# Reading a nanobody's interface with a PIN domain

The target was a PIN domain-containing protein: MKLLLDTHLLLWVAADHPALPDEARAVIEDEDNQLYSSVASMWELVIKSSLGRDDFQVDARVLRRSLIDAGYEELSIESQHAFEVATLPALHRDPFDRLLVGQAISEGIVLLTHDDQIKPYDFAPVRYV

The starting binder was a nanobody: QVQLVESGGGMVQPGGSLRLSCAASGFTFSDAYMSWVRRAPGKGPEWVSYINNIGNQTIYADSVKGRFTISRDNAKNTLYLQMNSLKPEDTALYYCARTVLKKHGHKIYWGQGTQVTVSS

The two are predicted to dock like this:
């Protein structure tokens, strides 16, 4: 299965953070799964870190290097991803989350998330963990 | 070769303080996420605290919040744990740990540990 991790899951898995849910850990550790990170998550880190967000005080270049070196696939942002966002109902306003959902739909990749605000996208390939 | 060498343990009375150090070599310390882990007698490992690579995000186990402070000096390649208000249940072998992400898991590098004993 192809899994796109949302930004918080990327932060938690890279750090082996105790907040990483047990179900998320089990899915990530399953060798049959292909793991993806989005450039949108790197962009989110840069923006939210510069705004002083405590949960985003991570060097995006170091995180990206760690993910690449571990063998995660990097998902670029393409025009069709942005176009897919326009089809999403206004369930919440976070542009980074909406772009991740749009990428998941467009690429046929399952978005793995612990975020309750993404959970209502039950028409999209989203897996709540 | 990755090496982590802990020091600063010892015997203290309840309410006392200790500062642990961990000297790191064989990797780019300023890129690494670091943790302290402890092993009490007859128990498995217990995660104590975490610090990100630049030192601006720290997290603590509930059992040590408000008493322990993790810090790092990237210029000296050294990780620290300041332990205040020590209790007998803090008695353990304390390890400095570096976690390296692998595709489907993690590899954890440990030091040999430093003993902390809190007793009357």
């Amino acid at each position: 299965m192809k899994l796109l991790l949302d930004t918080h899951l990327l932060l938690w898995v890279a750090a082996d953070h105790p907040a990483l849910p047990d179900e998320a850990r089990a899915v990530i550790e399953d060798e049959d799964n292909q793991l993806y990170s989005s450039v949108a998550s790197m962009w989110e880190l840069v923006i939210k870190s510069s705004l002083g967000r405590d949960d985003f005080q991570v060097d995006a270049r170091v995180l990206r290097r760690s993910l690449i070196d571990a063998g995660y696939e990097e998902l670029s942002i393409e025009s069709q991803h942005a176009f897919e966002v326009a089809t999403l109902p206004a369930l919440h306003r976070d542009p980074f989350d909406r772009l991740l959902v749009g990428q998941a739909i467009s690429e046929g990749i399952v978005l793995l998330t612990h975020d309750d605000q993404i959970k209502p996208y039950d028409f999209a390939p989203v897996r709540y963990v | 070769q990755v090496q982590l060498v802990e020091s600063g343990g010892g015997m203290v009375q309840p309410g006392g303080s200790l500062r642990l150090s961990c000297a790191a070599s064989g990797f780019t310390f300023s890129d690494a996420y670091m943790s302290w882990v402890r092993r009490a007698p007859g128990k498995g490992p217990e995660w104590v605290s975490y610090i990100n690579n630049i030192g601006n995000q720290t997290i603590y186990a509930d059992s040590v919040k408000g008493r322990f402070t993790i810090s790092r000096d990237n210029a000296k390649n050294t990780l620290y744990l300041q332990m205040n208000s020590l209790k007998p249940e803090d008695t353990a072998l304390y390890y400095c740990a570096r976690t390296v992400l692998k595709k489907h898991g993690h590899k954890i590098y440990w030091g040999q540990g430093t003993q902390v004993t809190v007793s009357s």

Residues are numbered sequentially along each chain, without an antibody numbering scheme. The target site included a nonpolar patch around V13, L67, A70 and Y72, a helix-to-loop stretch from A15 to P18, and an acidic run from E29 to E31. The binder's CDR3 loop reached all three, while CDR2 lay against target A15, H17 and Q57. All structures and binding changes described here were computed predictions, not experimental observations.

## CDR3 at the nonpolar patch

The first mutant combined Q57K and K103R. Binder Q57 had grazed target D54, D55 and Q57, while K103 had made a backbone-to-backbone hydrogen bond with target A70 and rested on G71. The pair was predicted to weaken binding greatly. No reliable pose emerged, so contacts could not explain the loss.

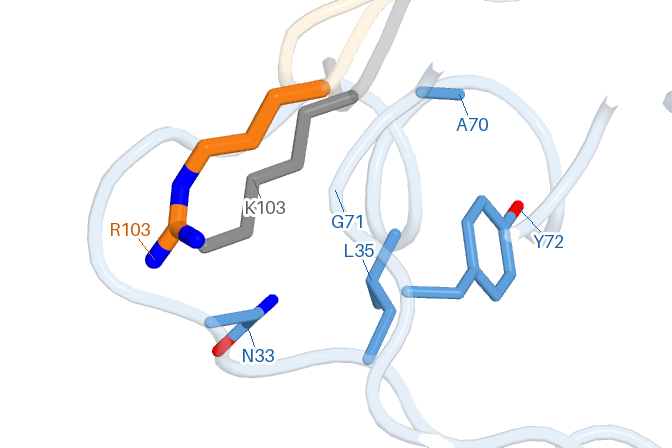
K103R near target A70, G71 and Y72, with the old side chain gray, the new one orange and target residues blue. Throughout, dashed lines are the polar contacts of just the one model drawn; a bond that most other predictions lack is treated as absent in the text.

L101Y replaced a leucine nestled against target V13, A14, L67, A70 and Y72. The computed verdict was sharply reduced binding, with no dependable placement. Tyrosine was probably too bulky or too polar for this largely hydrophobic patch.

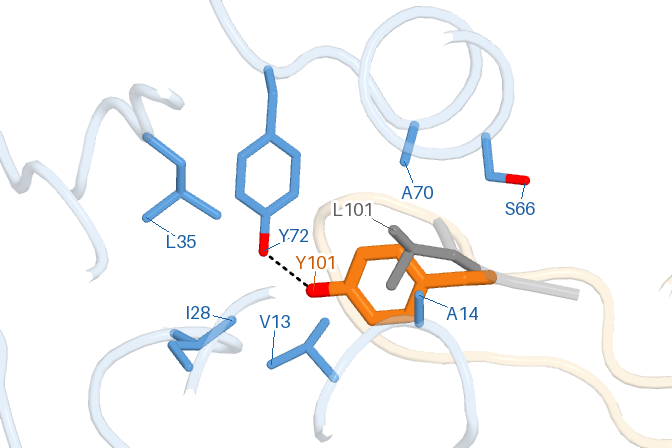
L101Y among target V13, A14, A70 and Y72.

K102F and K103I replaced two lysines, the first brushing target A70 and Y72, the second holding the backbone bond to A70. This mutant was predicted to be strongly affinity-lowering. Its pose was uncertain, and neither edit could be blamed alone.

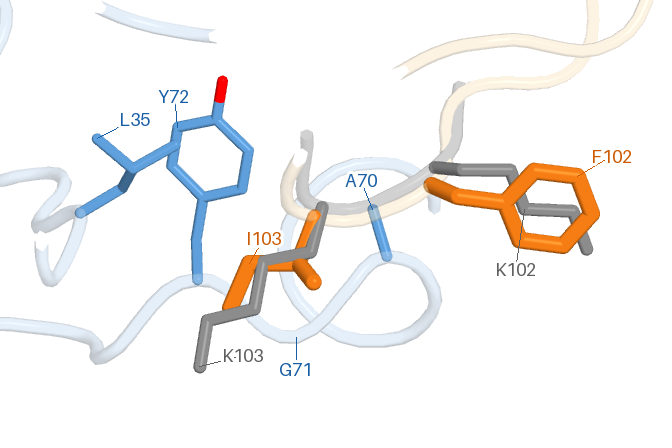
K102F and K103I beside target L35, A70, G71 and Y72.

## CDR2 and the acidic run

N53G removed a CDR2 side chain that only skimmed target D59 and V62. Relative to the best design so far, still the start, modelled binding fell steeply, and no clear pose remained. With so little contact to lose, glycine may have acted by making the loop too flexible.

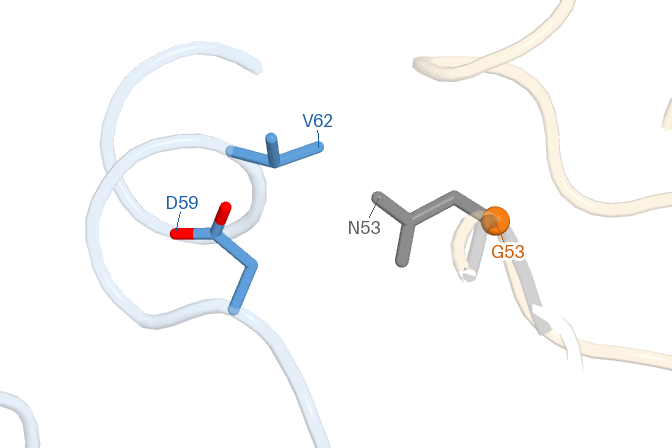
N53G laid onto the earlier design's pose, near target D59 and V62.

H104R changed a CDR3 histidine that hydrogen-bonded to the backbone of target I28, D30 and N33 and lay against E29, D30, E31 and L35. The edit was predicted to weaken binding, and the binder could not be placed reliably. A positive charge might seem suited to acidic neighbours, but a compact ring perhaps fitted their surface better.

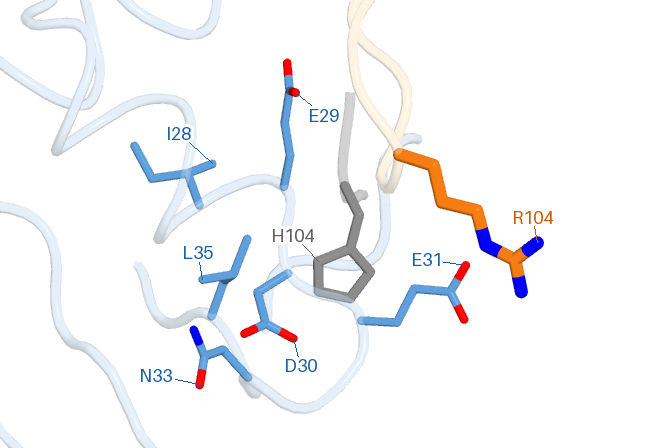
H104R beside target I28, E29, D30 and E31.

I59Y and L101W enlarged two binder residues, one touching target H17 and the other seated in the nonpolar patch. The modelled verdict was much reduced binding, without a trustworthy pose. Crowding at position 101 would agree with L101Y, although I59Y could also have contributed.

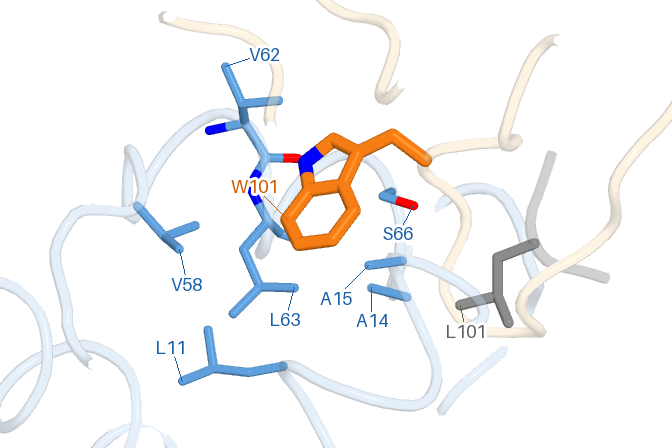
L101W laid onto the earlier design's pose, near target A14, A15, V62 and L63.

L101R and H104F altered both the leucine on the nonpolar patch and the histidine on the acidic run. The mutant was computed to be strongly affinity-lowering and had no settled pose. Burying arginine's charge was a plausible cause, but the effect of H104F could not be separated from it.

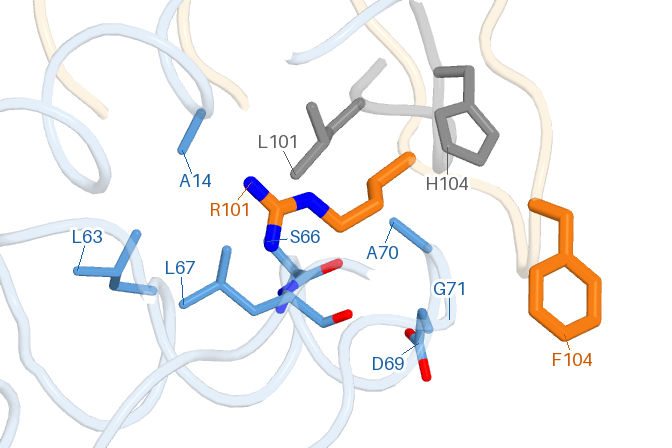
L101R and H104F laid onto the earlier design's pose, near target A14, L67 and A70.

Q57R and I108V changed peripheral binder residues that had grazed, respectively, the target loop around D55 and target D16. They did essentially nothing to predicted binding and were not kept. R57 only brushed D55, and V108 made no lasting contact, suggesting that neither position bore much load.

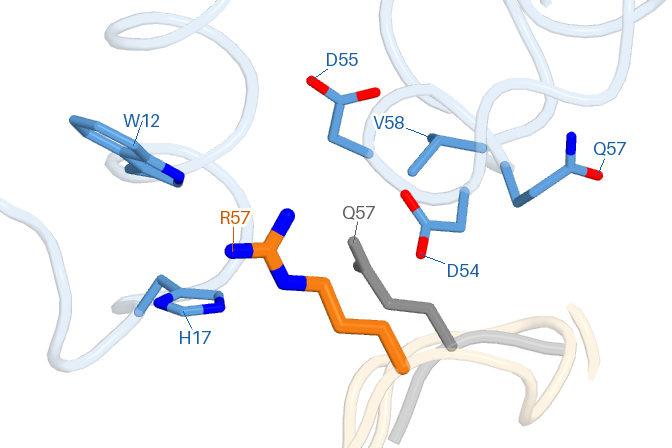
Binder Q57R near target D54, D55 and Q57.

## Around target D16 and the neighbouring surfaces

Y50F, K102Q and H106Y came together. Binder Y50 had rested on target A15 and H17, K102 had grazed A70 and Y72, and H106 had touched V13 and D16 while hydrogen-bonding to the V13 backbone. The combination was predicted to strengthen binding and became the best design so far.

Y106 preserved the histidine's contacts, Q102 stayed peripheral, and F50 retained only A15. Binder T99 loosened from target D16, and L101 from A14. No new contact explained the gain, and no single edit could take the credit.

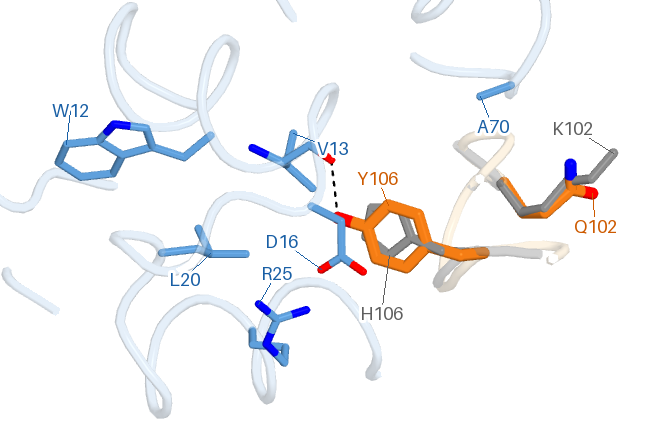
H106Y and K102Q with target V13, D16, R25 and A70.

H104R was tried on this new background, where the histidine bonded to the backbone of target I28 and D30 and covered the acidic run and L35. The computed verdict was reduced binding. R104 touched only E31. Binder L101 also lost target L67 and Y72, and K103 lost its bond to A70, suggesting that arginine had displaced the wider loop.

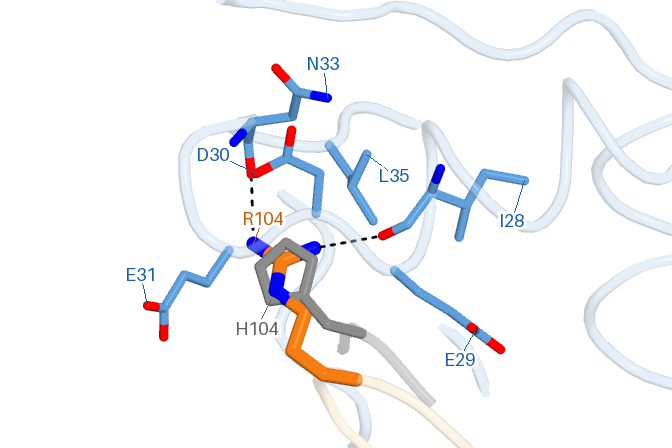
H104R with target E29, D30, E31 and L35.

T99S removed a methyl group from a CDR3 residue that now scarcely reached target D16. The mutant was predicted to be affinity-enhancing and was carried forward. S99 sat against D16 and hydrogen-bonded to it, perhaps because the smaller side chain could orient its hydroxyl more freely. Binder F50 gained target H17 and P18, and Y106 gained I28, although contacts with target L35, L67 and G71 lapsed.

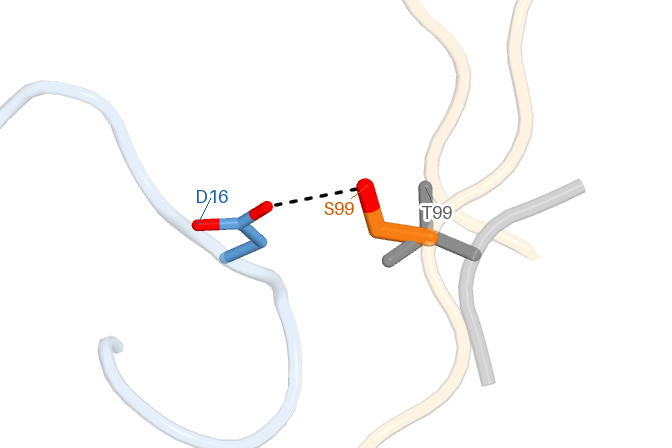
T99S beside target D16.

F50S, N56S and G105A followed. Binder F50 had covered target A15, H17 and P18, while N56 had grazed Q57, and G105 had grazed I28 and E29. Against the best design so far, predicted binding dropped greatly. S50 and A105 made no persistent contact, and Y106 lost I28. New hydrogen bonds from S56 and H104 to the backbone of target Q57 and N33, respectively, did not compensate. Losing the ring at position 50 was a likely cost, though not isolated.

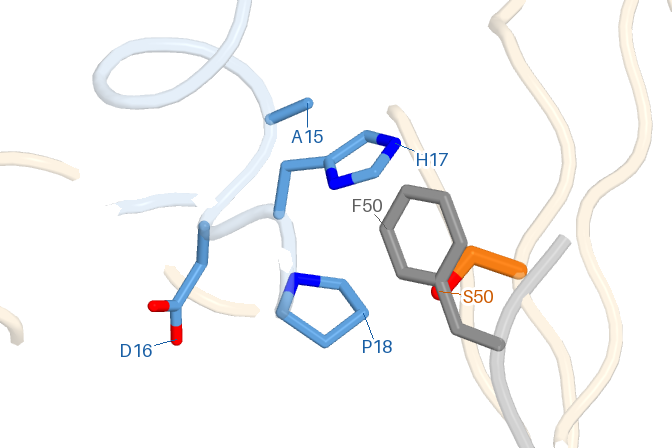
F50S facing target A15, D16, H17 and P18.

K103L, H104R and Y106W replaced three residues that hydrogen-bonded to the target backbone: K103 at A70, H104 at I28 and D30, and Y106 at V13. Together they were predicted to weaken binding. W106 kept its bond and reached target L20, R25 and E29, but L103 lost its bond, and R104 exchanged the histidine's bonds for one to the E31 backbone. Given its earlier results, H104R may have been responsible, leaving tryptophan's value unresolved.

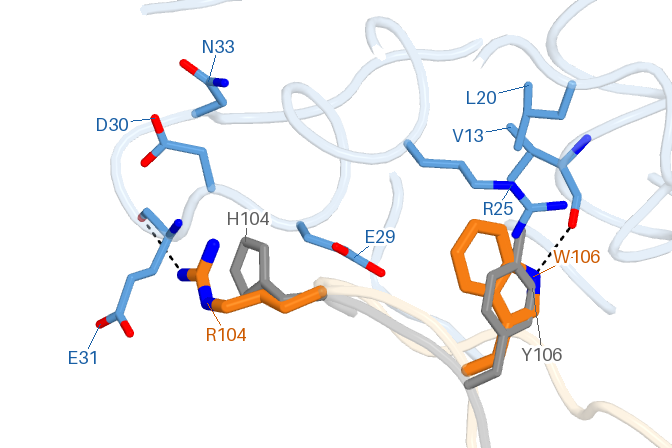
Y106W and H104R with target V13, L20, R25, E29 and E31.

## CDR2 and CDR3 across the site

I54K put a charge on a CDR2 residue that leaned against target Q57. The modelled verdict was essentially unchanged binding, and the edit was not kept. K54 only skimmed Q57, so that contact probably contributed little.

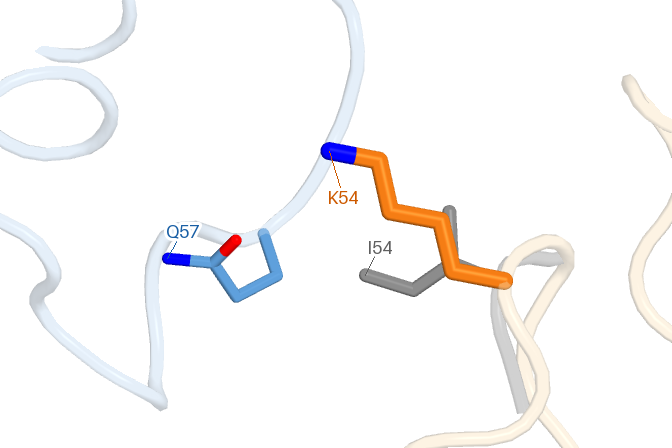
I54K beside target Q57.

F50I and Y106F changed the ring over target A15, H17 and P18 and the tyrosine bonded to target V13. The mutant was computed to be affinity-lowering. I50 retained only P18, while F106 still lay against V13, D16 and I28 but had no hydroxyl to donate a hydrogen bond. Either loss could have mattered, and a new contact between binder Q57 and target D54 did not offset them.

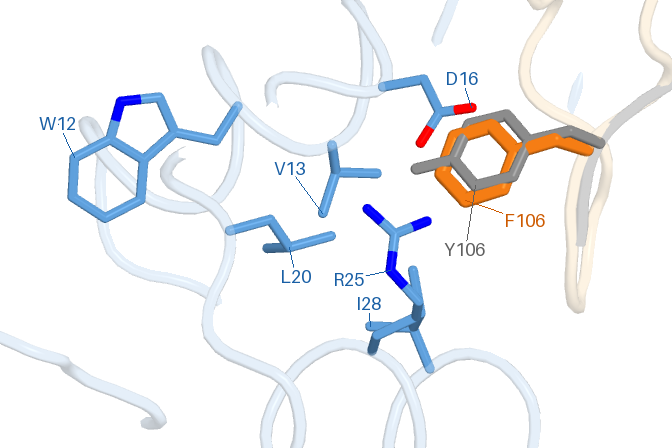
Y106F among target V13, D16 and I28.

N53P and H104F replaced an asparagine grazing target Q57 and the histidine that lay on the acidic run, bonded to I28 and D30. The pair improved predicted binding and became the best design so far. P53 remained marginal, and F104 stayed against E29, D30 and E31 without the histidine's hydrogen bonds. Binder K103 also lost its bond to target A70. Proline may have stiffened CDR2, or the phenyl ring may have fitted the acidic run's carbon atoms well, but the contacts did not settle which.

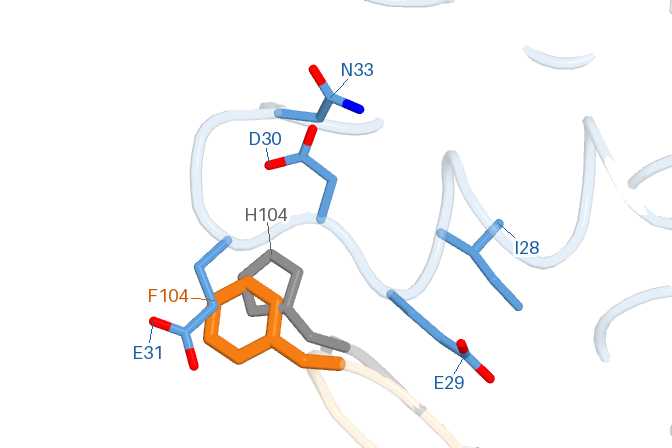
H104F against target E29, D30 and E31.

I54V, S99D and F104N altered the binder's contacts with target Q57, D16 and the acidic run, respectively. They were predicted to weaken binding severely, leaving no credible pose. Repulsion between D99 and target D16 was one plausible cause, and loss of the ring at position 104 another.

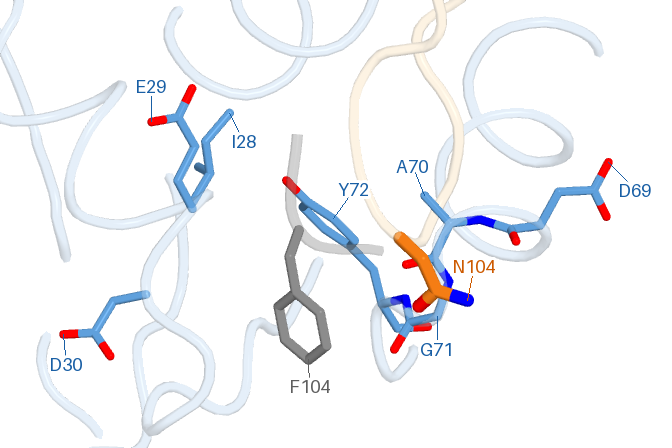
F104N laid onto the earlier design's pose, near target I28, E29, D30 and A70.

K103R and Y106D changed a lysine now only brushing target I28 and A70, and the tyrosine that bonded to V13 and touched D16 and I28. The computed verdict was greatly reduced binding, with the placement unresolved. Aspartate probably hurt by removing the ring and bringing negative charge near D16, although K103R had also appeared in an earlier losing pair.

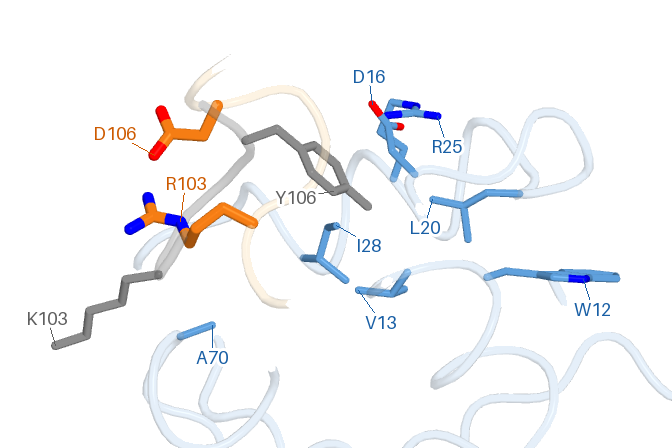
Y106D and K103R laid onto the earlier design's pose, near target V13, D16, I28 and A70.

## The whole interface

The best design overall carried Y50F, N53P, T99S, K102Q, H104F and H106Y. It was predicted to bind far better than the start, and its interface was modelled with confidence.

Its sequence was: QVQLVESGGGMVQPGGSLRLSCAASGFTFSDAYMSWVRRAPGKGPEWVSFINPIGNQTIYADSVKGRFTISRDNAKNTLYLQMNSLKPEDTALYYCARSVLQKFGYKIYWGQGTQVTVSS

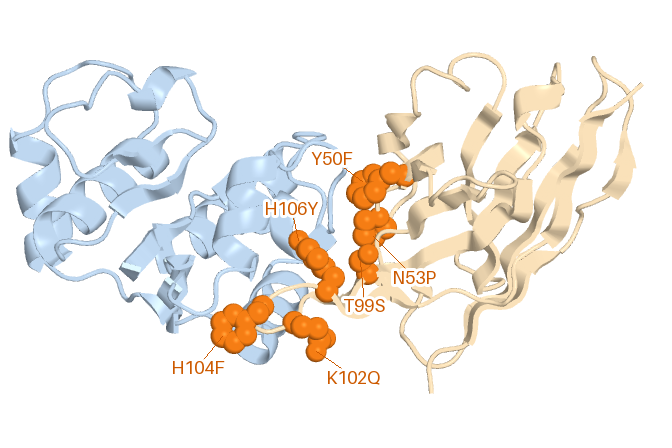
The final complex, with the target pale blue, the binder pale orange and side chains that differ from the start as orange spheres.

The predictions favored an interface carried mainly by CDR3. Binder position 99 suited a small hydrogen-bond donor facing target D16, and serine there was the only gain traced to a single edit. Position 101 suited leucine on the nonpolar patch, 104 a flat ring against the acidic run, and 106 an aromatic side chain able to donate a hydrogen bond to the target V13 backbone. In CDR2, they favored an aromatic at 50 over target A15, H17 and P18, supported by binder W47 and I59, and accepted proline at 53.

The clearest edits to avoid were glycine at 53, tyrosine at 101 and arginine at 104. Combined edits argued less directly against tryptophan or arginine at 101, acidic residues at 99 or 106, and removing the rings at 50 or 104. Although the site was rich in acidic residues, added positive charge never improved predicted binding, and close fit appeared to matter more.